# A minibinder for a Bacillales DUF3055 domain-containing protein

## The starting design

The starting design is a 75-residue minibinder that lays its second helix across the β-sheet of its target, a DUF3055 domain-containing protein from Bacillales. All structures and binding effects described here are computed, and none is measured.

Target: MFDHLYEVSEQANVTFVGWATEQIRYDFALIYSDHFVGKTLVVCMQTGRSTLLCADDLRPEILQVKFNLPHAEAASEAAQLLLTRIHPLEVQDQY

Starting design: GKKKLKVFYEAEEEDEEVFKEILEMLMKNFQEQLQNDEFESDEEFAVFVSLTFKVIAYKKGIKSMTIKIEIEEVN

Backbone model:
């Protein structure tokens, strides 16, 4: 049996962004790494759900499922928040 | 062939319970993501797991840790 063991050393820029309503707060960690070409690692700090997202994924119905968000309004707000911070592929723009 | 994720960590004794909480929160989701083949390679997934874990641990006050990830093919 052959095991795949990884030890990862990576430099990454991390931005924490969030919003709050009356009784609900959501915080996301956005992790930018060259290892994820064209994608950003996004962690929902409240649910522990994480995923790699590109700009095309920033639709409320997708985010609600990906982050297990309890309300469609929360997913819509997450989409609006992330739209200003997740950038399109630079290489893709040149073609 | 199915793949199984194993996460190994070395942490200060005072941080051990926090690590266990983070693993309980994340491992089922990570295993599902691995099975669903959501990543371009095992290396991409390993980096994804490591960075997710480290960010959550950092926010919980953990300053030092080593994480090693094993992806095993199960027959």

Binder helix 2 covers a largely hydrophobic surface that includes target Phe16, Ile31, Phe36, Leu41, Val43 and Met45. Helix 1 rests against target Gly48 to Ser50, while strand 2 pairs with the backbone of target His4 and Tyr6.

Each variant makes substitutions in the incumbent, the best binder so far, and is carried forward only if it comes out ahead.

## Helix 2 on the target's sheet

Variant 1 combines p.Val47Trp and p.Val55Met. Val47 touches target Val8, His35 and Phe36, and Val55 touches target Val14, Phe16, Ile31 and Met45. Predicted affinity decreases. Trp47 hydrogen-bonds to target His35 and Met55 reaches target Ala29, but strand 2 loses its backbone pairing. The added bulk may displace the binder.

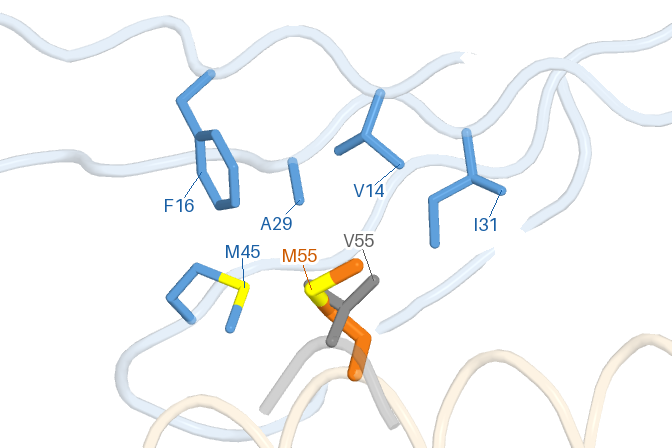
The p.Val55Met site, with the old side chain in gray, the new one in orange, and target Val14, Phe16, Ala29, Ile31 and Met45 in blue. Each close-up shows one of several predicted models, with close polar atoms joined by dashes; some don't hold up in repeat predictions, and the text doesn't count them.

Variant 2 carries p.Glu44Ile and p.Glu72Ile. Glu44 lies against target Phe36 and Leu52 and forms a salt bridge with target Lys39, while Glu72 grazes target Asp3. The pair is predicted to be tolerated. Ile44 keeps only target Phe36, and Ile72 settles against target Asp3, suggesting that the salt bridge is dispensable.

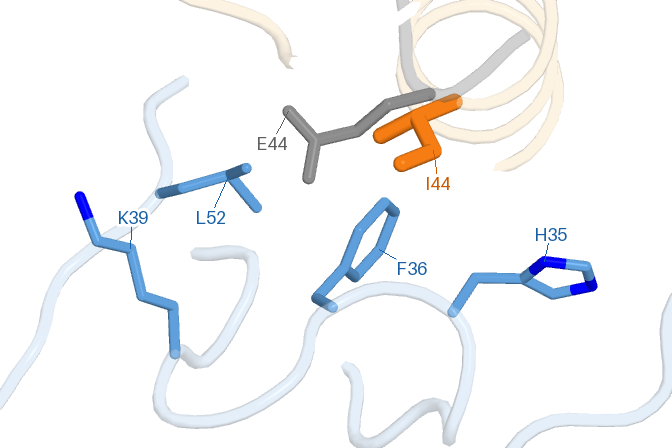
Substitution p.Glu44Ile beside target His35, Phe36, Lys39 and Leu52.

Variant 3 changes the same glutamate with p.Glu44Gln and adds p.Lys59Tyr, where the lysine rests on target Phe16 and Met45. It outperforms the start in silico and becomes the incumbent. Gln44 keeps target Phe36 and hydrogen-bonds to the backbone of target His35. Tyr59 lies against target Met45 and hydrogen-bonds to target Asp27 and Gln46, while binder Tyr58 gains target Phe16. Tyrosine plausibly suits this boundary between greasy and polar surface, although either substitution could supply the gain.

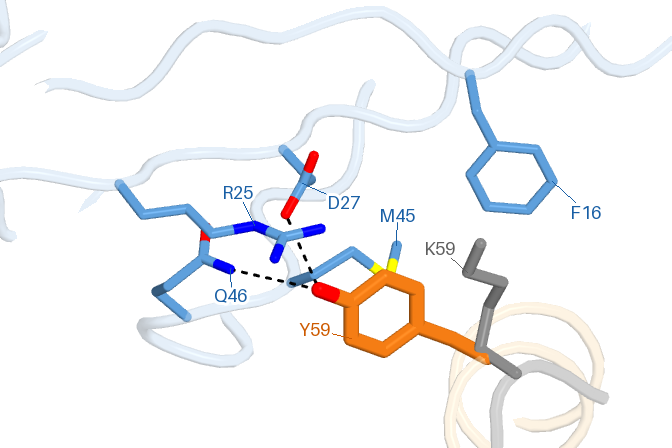
Substitution p.Lys59Tyr with target Phe16, Arg25, Asp27, Met45 and Gln46.

## Strand 2 and the helical contacts

Variant 4 introduces p.Ile71Asn and p.Glu72Asn. Ile71 pairs with the backbone of target His4 and leans on target Tyr6, whereas Glu72 only skims target Phe2 and Asp3. The combination is expected to hurt. Asn71 holds no stable contact, and Asn72 merely brushes target His4. Asparagine favors strands less than isoleucine does, which may loosen the pairing.

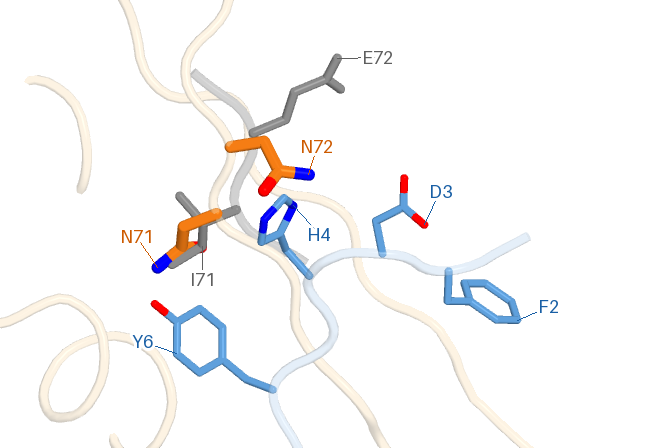
Substitutions p.Ile71Asn and p.Glu72Asn near target Phe2, Asp3, His4 and Tyr6.

In variant 5, p.Leu26Ile alters a contact with target Gly48, and p.Glu70Tyr replaces a residue that scarcely reaches target His4 and Leu5. Predicted affinity is essentially unchanged. Ile26 retains its contact and Tyr70 meets target Leu5, apparently adding little.

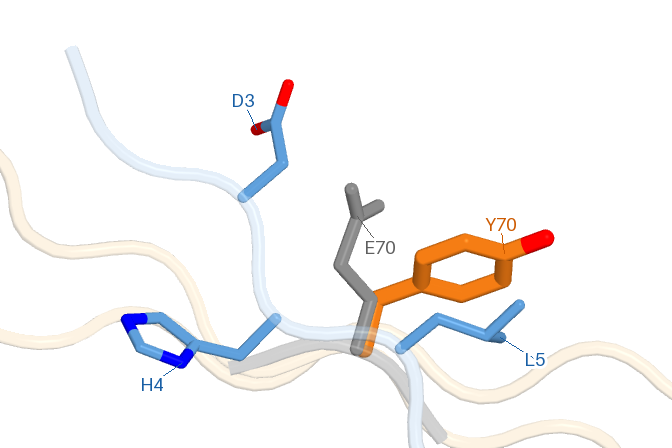
Substitution p.Glu70Tyr beside target Asp3, His4 and Leu5.

Variant 6 pairs p.Tyr58Trp, at the contact with target Phe16, with p.Glu70Met at that same peripheral strand position. It comes out level in the prediction. Trp58 stays on target Phe16, and Met70 finds no lasting partner. Binder Val55 loses target Val14 and Ile71 loses target Tyr6, without evident cost. Either aromatic ring seems adequate at position 58.

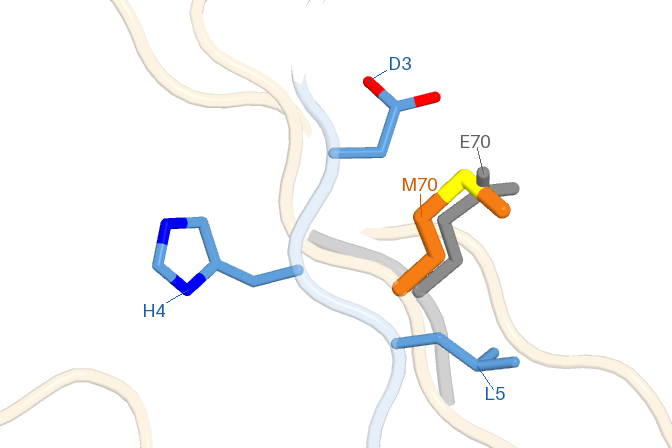
Substitution p.Glu70Met beside target Asp3, His4 and Leu5.

Variant 7 combines p.Asn29Tyr, where asparagine lies against target Arg49, with p.Val55Met in the hydrophobic patch around target Phe16. Predicted affinity decreases sharply. Tyr29 hydrogen-bonds to the backbone of target Ser50, while binder Gln33 loses its own bond there. Met55 gains target Ala29 but loses target Val14 and Met45. Both Met55 variants fall behind, hinting at a poor fit, though neither isolates it.

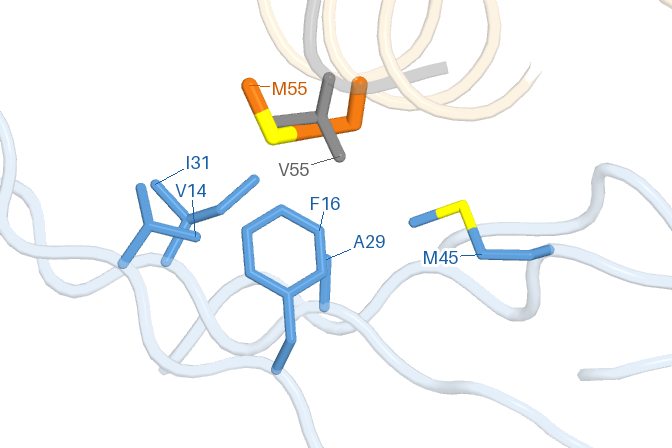
Substitution p.Val55Met among target Val14, Phe16, Ala29, Ile31 and Met45.

Variant 8 carries p.Asp42Glu and p.Ile69Ala. Both original residues engage target Tyr6, Asp42 by packing and Ile69 through a backbone hydrogen bond. The changes are predicted to be tolerated. Neither new residue keeps a stable contact, and binder Ala46, Val47 and Leu51 each shed one. The contacts do not explain why this costs so little.

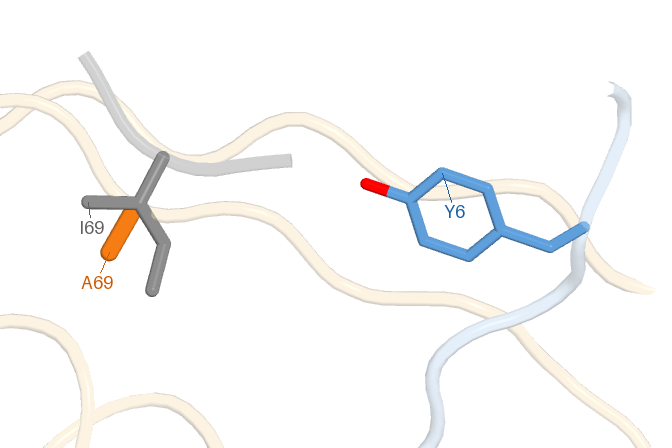
Substitution p.Ile69Ala next to target Tyr6.

Variant 9 joins p.Tyr58Trp, facing target Phe16, to p.Ile71Gln, where isoleucine engages target His4 and Tyr6. It underperforms in silico. Trp58 keeps its partner, but Gln71 loses both. Because Trp58 is tolerated in variant 6, position 71 is the likelier cause, consistent with the Asn71 result.

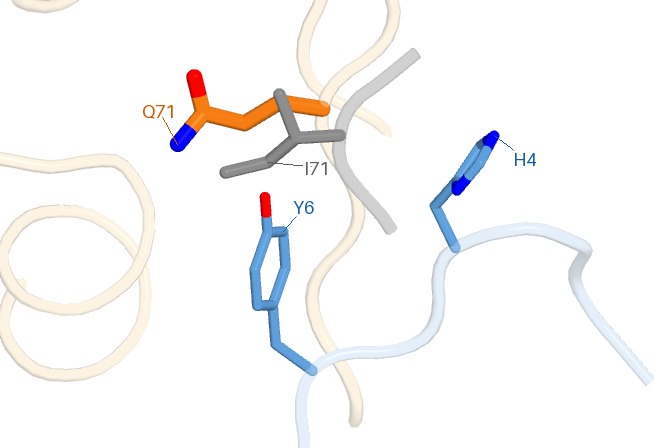
Substitution p.Ile71Gln near target His4 and Tyr6.

## The Phe16 patch and the Ser50 flank of the target

Variant 10 makes p.Tyr58Asp and p.Tyr59Leu. Tyr58 covers target Phe16, and Tyr59 engages target Asp27, Met45 and Gln46. The pair is predicted to be severely damaging. Asp58 has no persistent contact, Leu59 touches target Phe16 and Met45 without hydrogen bonds, and strand 2 loses its pairing at target His4 and Tyr6. Losing aromatic cover and polar anchoring together probably explains the drop.

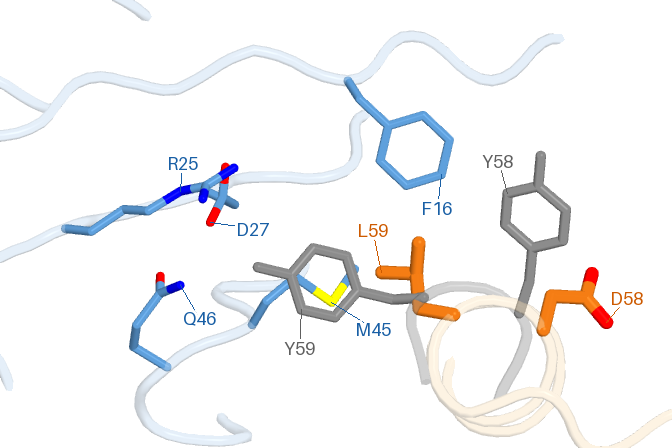
Substitutions p.Tyr58Asp and p.Tyr59Leu with target Phe16, Arg25, Asp27, Met45 and Gln46.

In variant 11, p.Gln33Asn shortens a side chain that hydrogen-bonds to the backbone of target Ser50, and p.Glu70Tyr revisits the faint contact with target His4 and Leu5. It comes out behind in the prediction. Asn33 hardly reaches target Ser50, while Tyr70 rests on target Phe2. Since Tyr70 is tolerated in variant 5, the lost hydrogen bond is the more plausible cause.

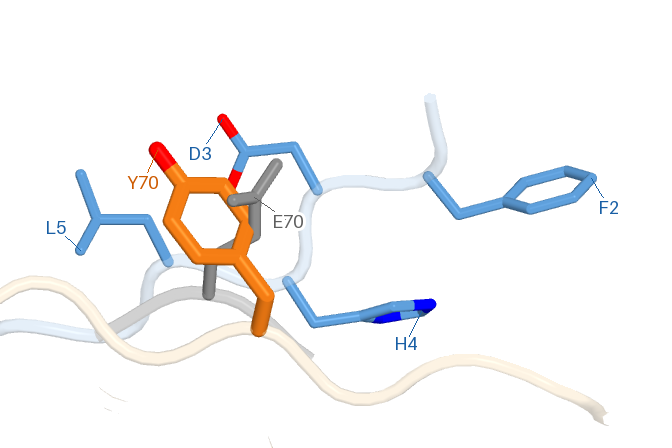
Substitution p.Glu70Tyr near target Phe2, Asp3, His4 and Leu5.

Variant 12 carries p.Ile56Phe, where isoleucine touches target Val43 and Met45, and p.Glu72Arg, where glutamate grazes target Phe2 and Asp3. Predicted affinity holds steady. Phe56 keeps both partners and adds target Gly48, and binder Tyr59 gains target Phe16, but binder Thr52 loses its hydrogen bond to target Ser50. Arg72 only brushes target Met1. The gains and losses may cancel.

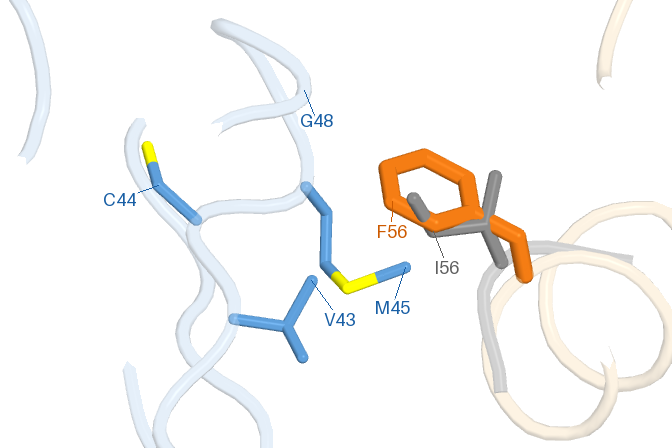
Substitution p.Ile56Phe with target Val43, Cys44, Met45 and Gly48.

Variant 13 combines p.Asp42Ser, at the contact with target Tyr6, and p.Val55Pro, amid target Val14, Phe16, Ile31 and Met45. This is expected to hurt greatly. Ser42 keeps its contact, but Pro55 retains only target Phe16. Binder Tyr58 loses that same ring, and Ile71 loses its bond to target His4. Proline lacks the backbone NH that a helix needs and probably distorts helix 2.

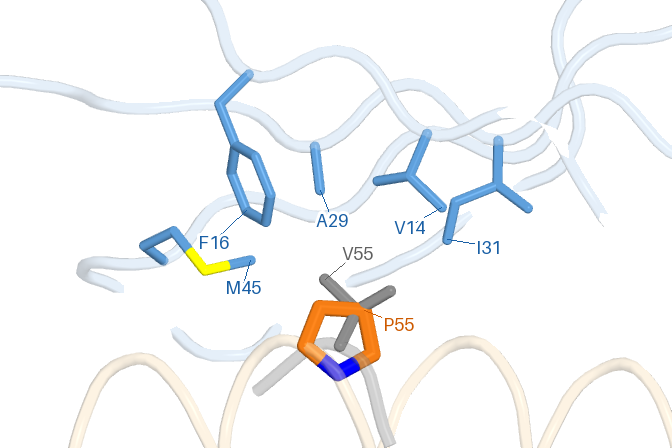
Substitution p.Val55Pro among target Val14, Phe16, Ala29, Ile31 and Met45.

## The middle and N-terminal end of helix 2

Variant 14 introduces p.Leu51His and p.Ile56Val. Leu51 touches target Glu10, Ile31, Phe36 and Leu41, and Ile56 touches target Val43 and Met45. Predicted affinity increases, making this the new incumbent. His51 hydrogen-bonds to target Glu10 and stays against target Ile31, while Val56 nearly withdraws from its partners. Binder Val55 trades target Val14 for Ala29 and Val43, and Tyr59 gains target Phe16. Histidine may complement the acidic neighbor, and the smaller valine may let the helix settle, but their contributions are not separated.

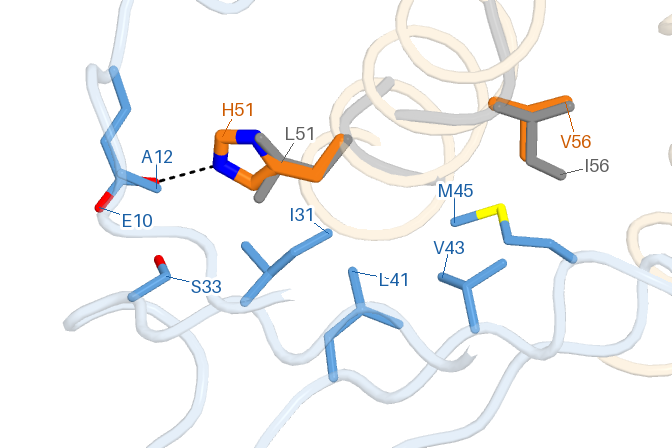
Substitutions p.Leu51His and p.Ile56Val with target Glu10, Ile31, Leu41, Val43 and Met45.

Variant 15 carries p.Phe48Ala and p.Glu73Asp. Phe48 spans target Phe36, Leu41 and Ser50 to Leu52, and Glu73 makes a backbone hydrogen bond with target Asp3. The variant underperforms in silico. Ala48 keeps only target Phe36 and Leu41, Asp73 loses the bond, and binder Val55 slips from target Ala29 and Val43 back toward Val14. Removing the ring likely leaves a gap, though the strand change may contribute.

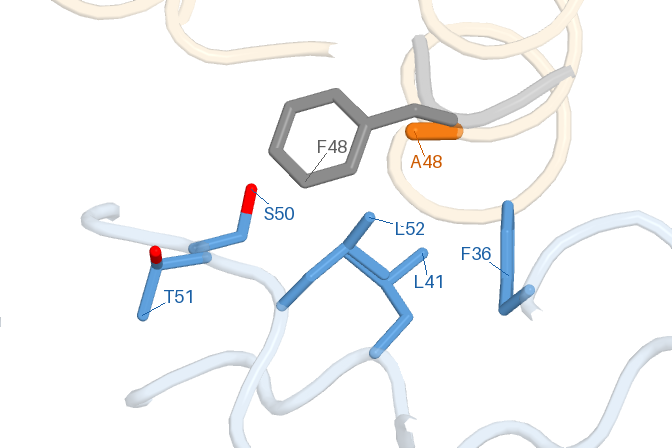
Substitution p.Phe48Ala with target Phe36, Leu41, Ser50, Thr51 and Leu52.

Variant 16 combines p.Gln44Asn and p.Ile67Leu. Gln44 engages target Phe36 and the backbone of target His35, while Ile67 scarcely meets target Glu7. It comes out far behind in the prediction. No reliable binding arrangement emerges, so new contacts cannot be assigned. Asparagine is shorter and less helix-favoring than the other residues tried at position 44, but Leu67 could instead disturb the binder's fold.

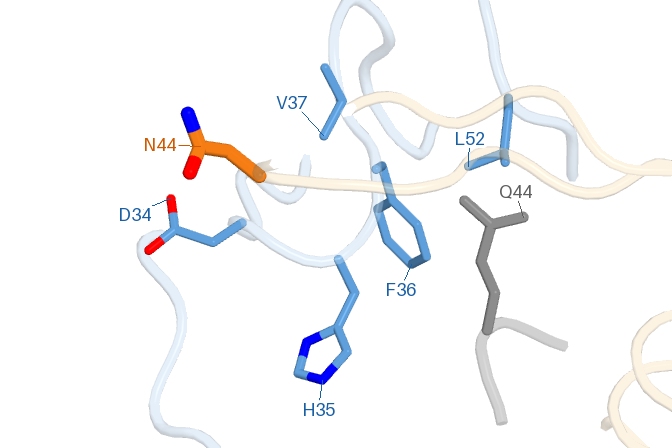
Substitution p.Gln44Asn, overlaid on the incumbent's pose, near target Asp34, His35, Phe36, Val37 and Leu52.

## What the target wants from a binder

The best design is variant 14, carrying p.Glu44Gln, p.Leu51His, p.Ile56Val and p.Lys59Tyr. It outperforms the start in silico, and its interface is modelled with confidence.

Final design: GKKKLKVFYEAEEEDEEVFKEILEMLMKNFQEQLQNDEFESDEQFAVFVSHTFKVVAYYKGIKSMTIKIEIEEVN

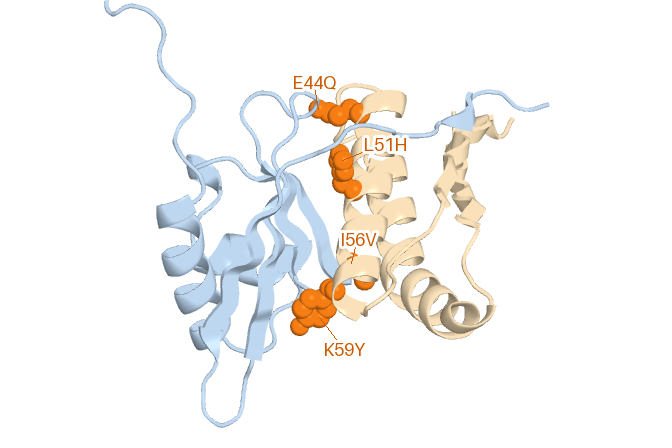
The final complex, with the target in pale blue, the binder in pale orange and side chains that differ from the start as orange spheres.

Because substitutions come in pairs, single-position preferences remain inferences. The predictions favor an intact helix 2 with a large aromatic at binder position 48, compact valines at 47 and 55, and an aromatic at 58 over target Phe16. Around these, they favor hydrogen-bonding side chains: Gln33 and Gln44 reaching the target backbone, His51 facing target Glu10, and Tyr59 meeting target Asp27 and Gln46. On strand 2, they favor a hydrophobic, strand-forming residue such as Ile71. Binder positions 56, 70 and 72 appear more permissive.

The predictions argue against methionine or proline at binder position 55, polar amides at 71, shortening either glutamine, and removing the rings at 48, 58 and 59. Added bulk at 29 or 47 is also suspect, though each is seen only alongside Met55.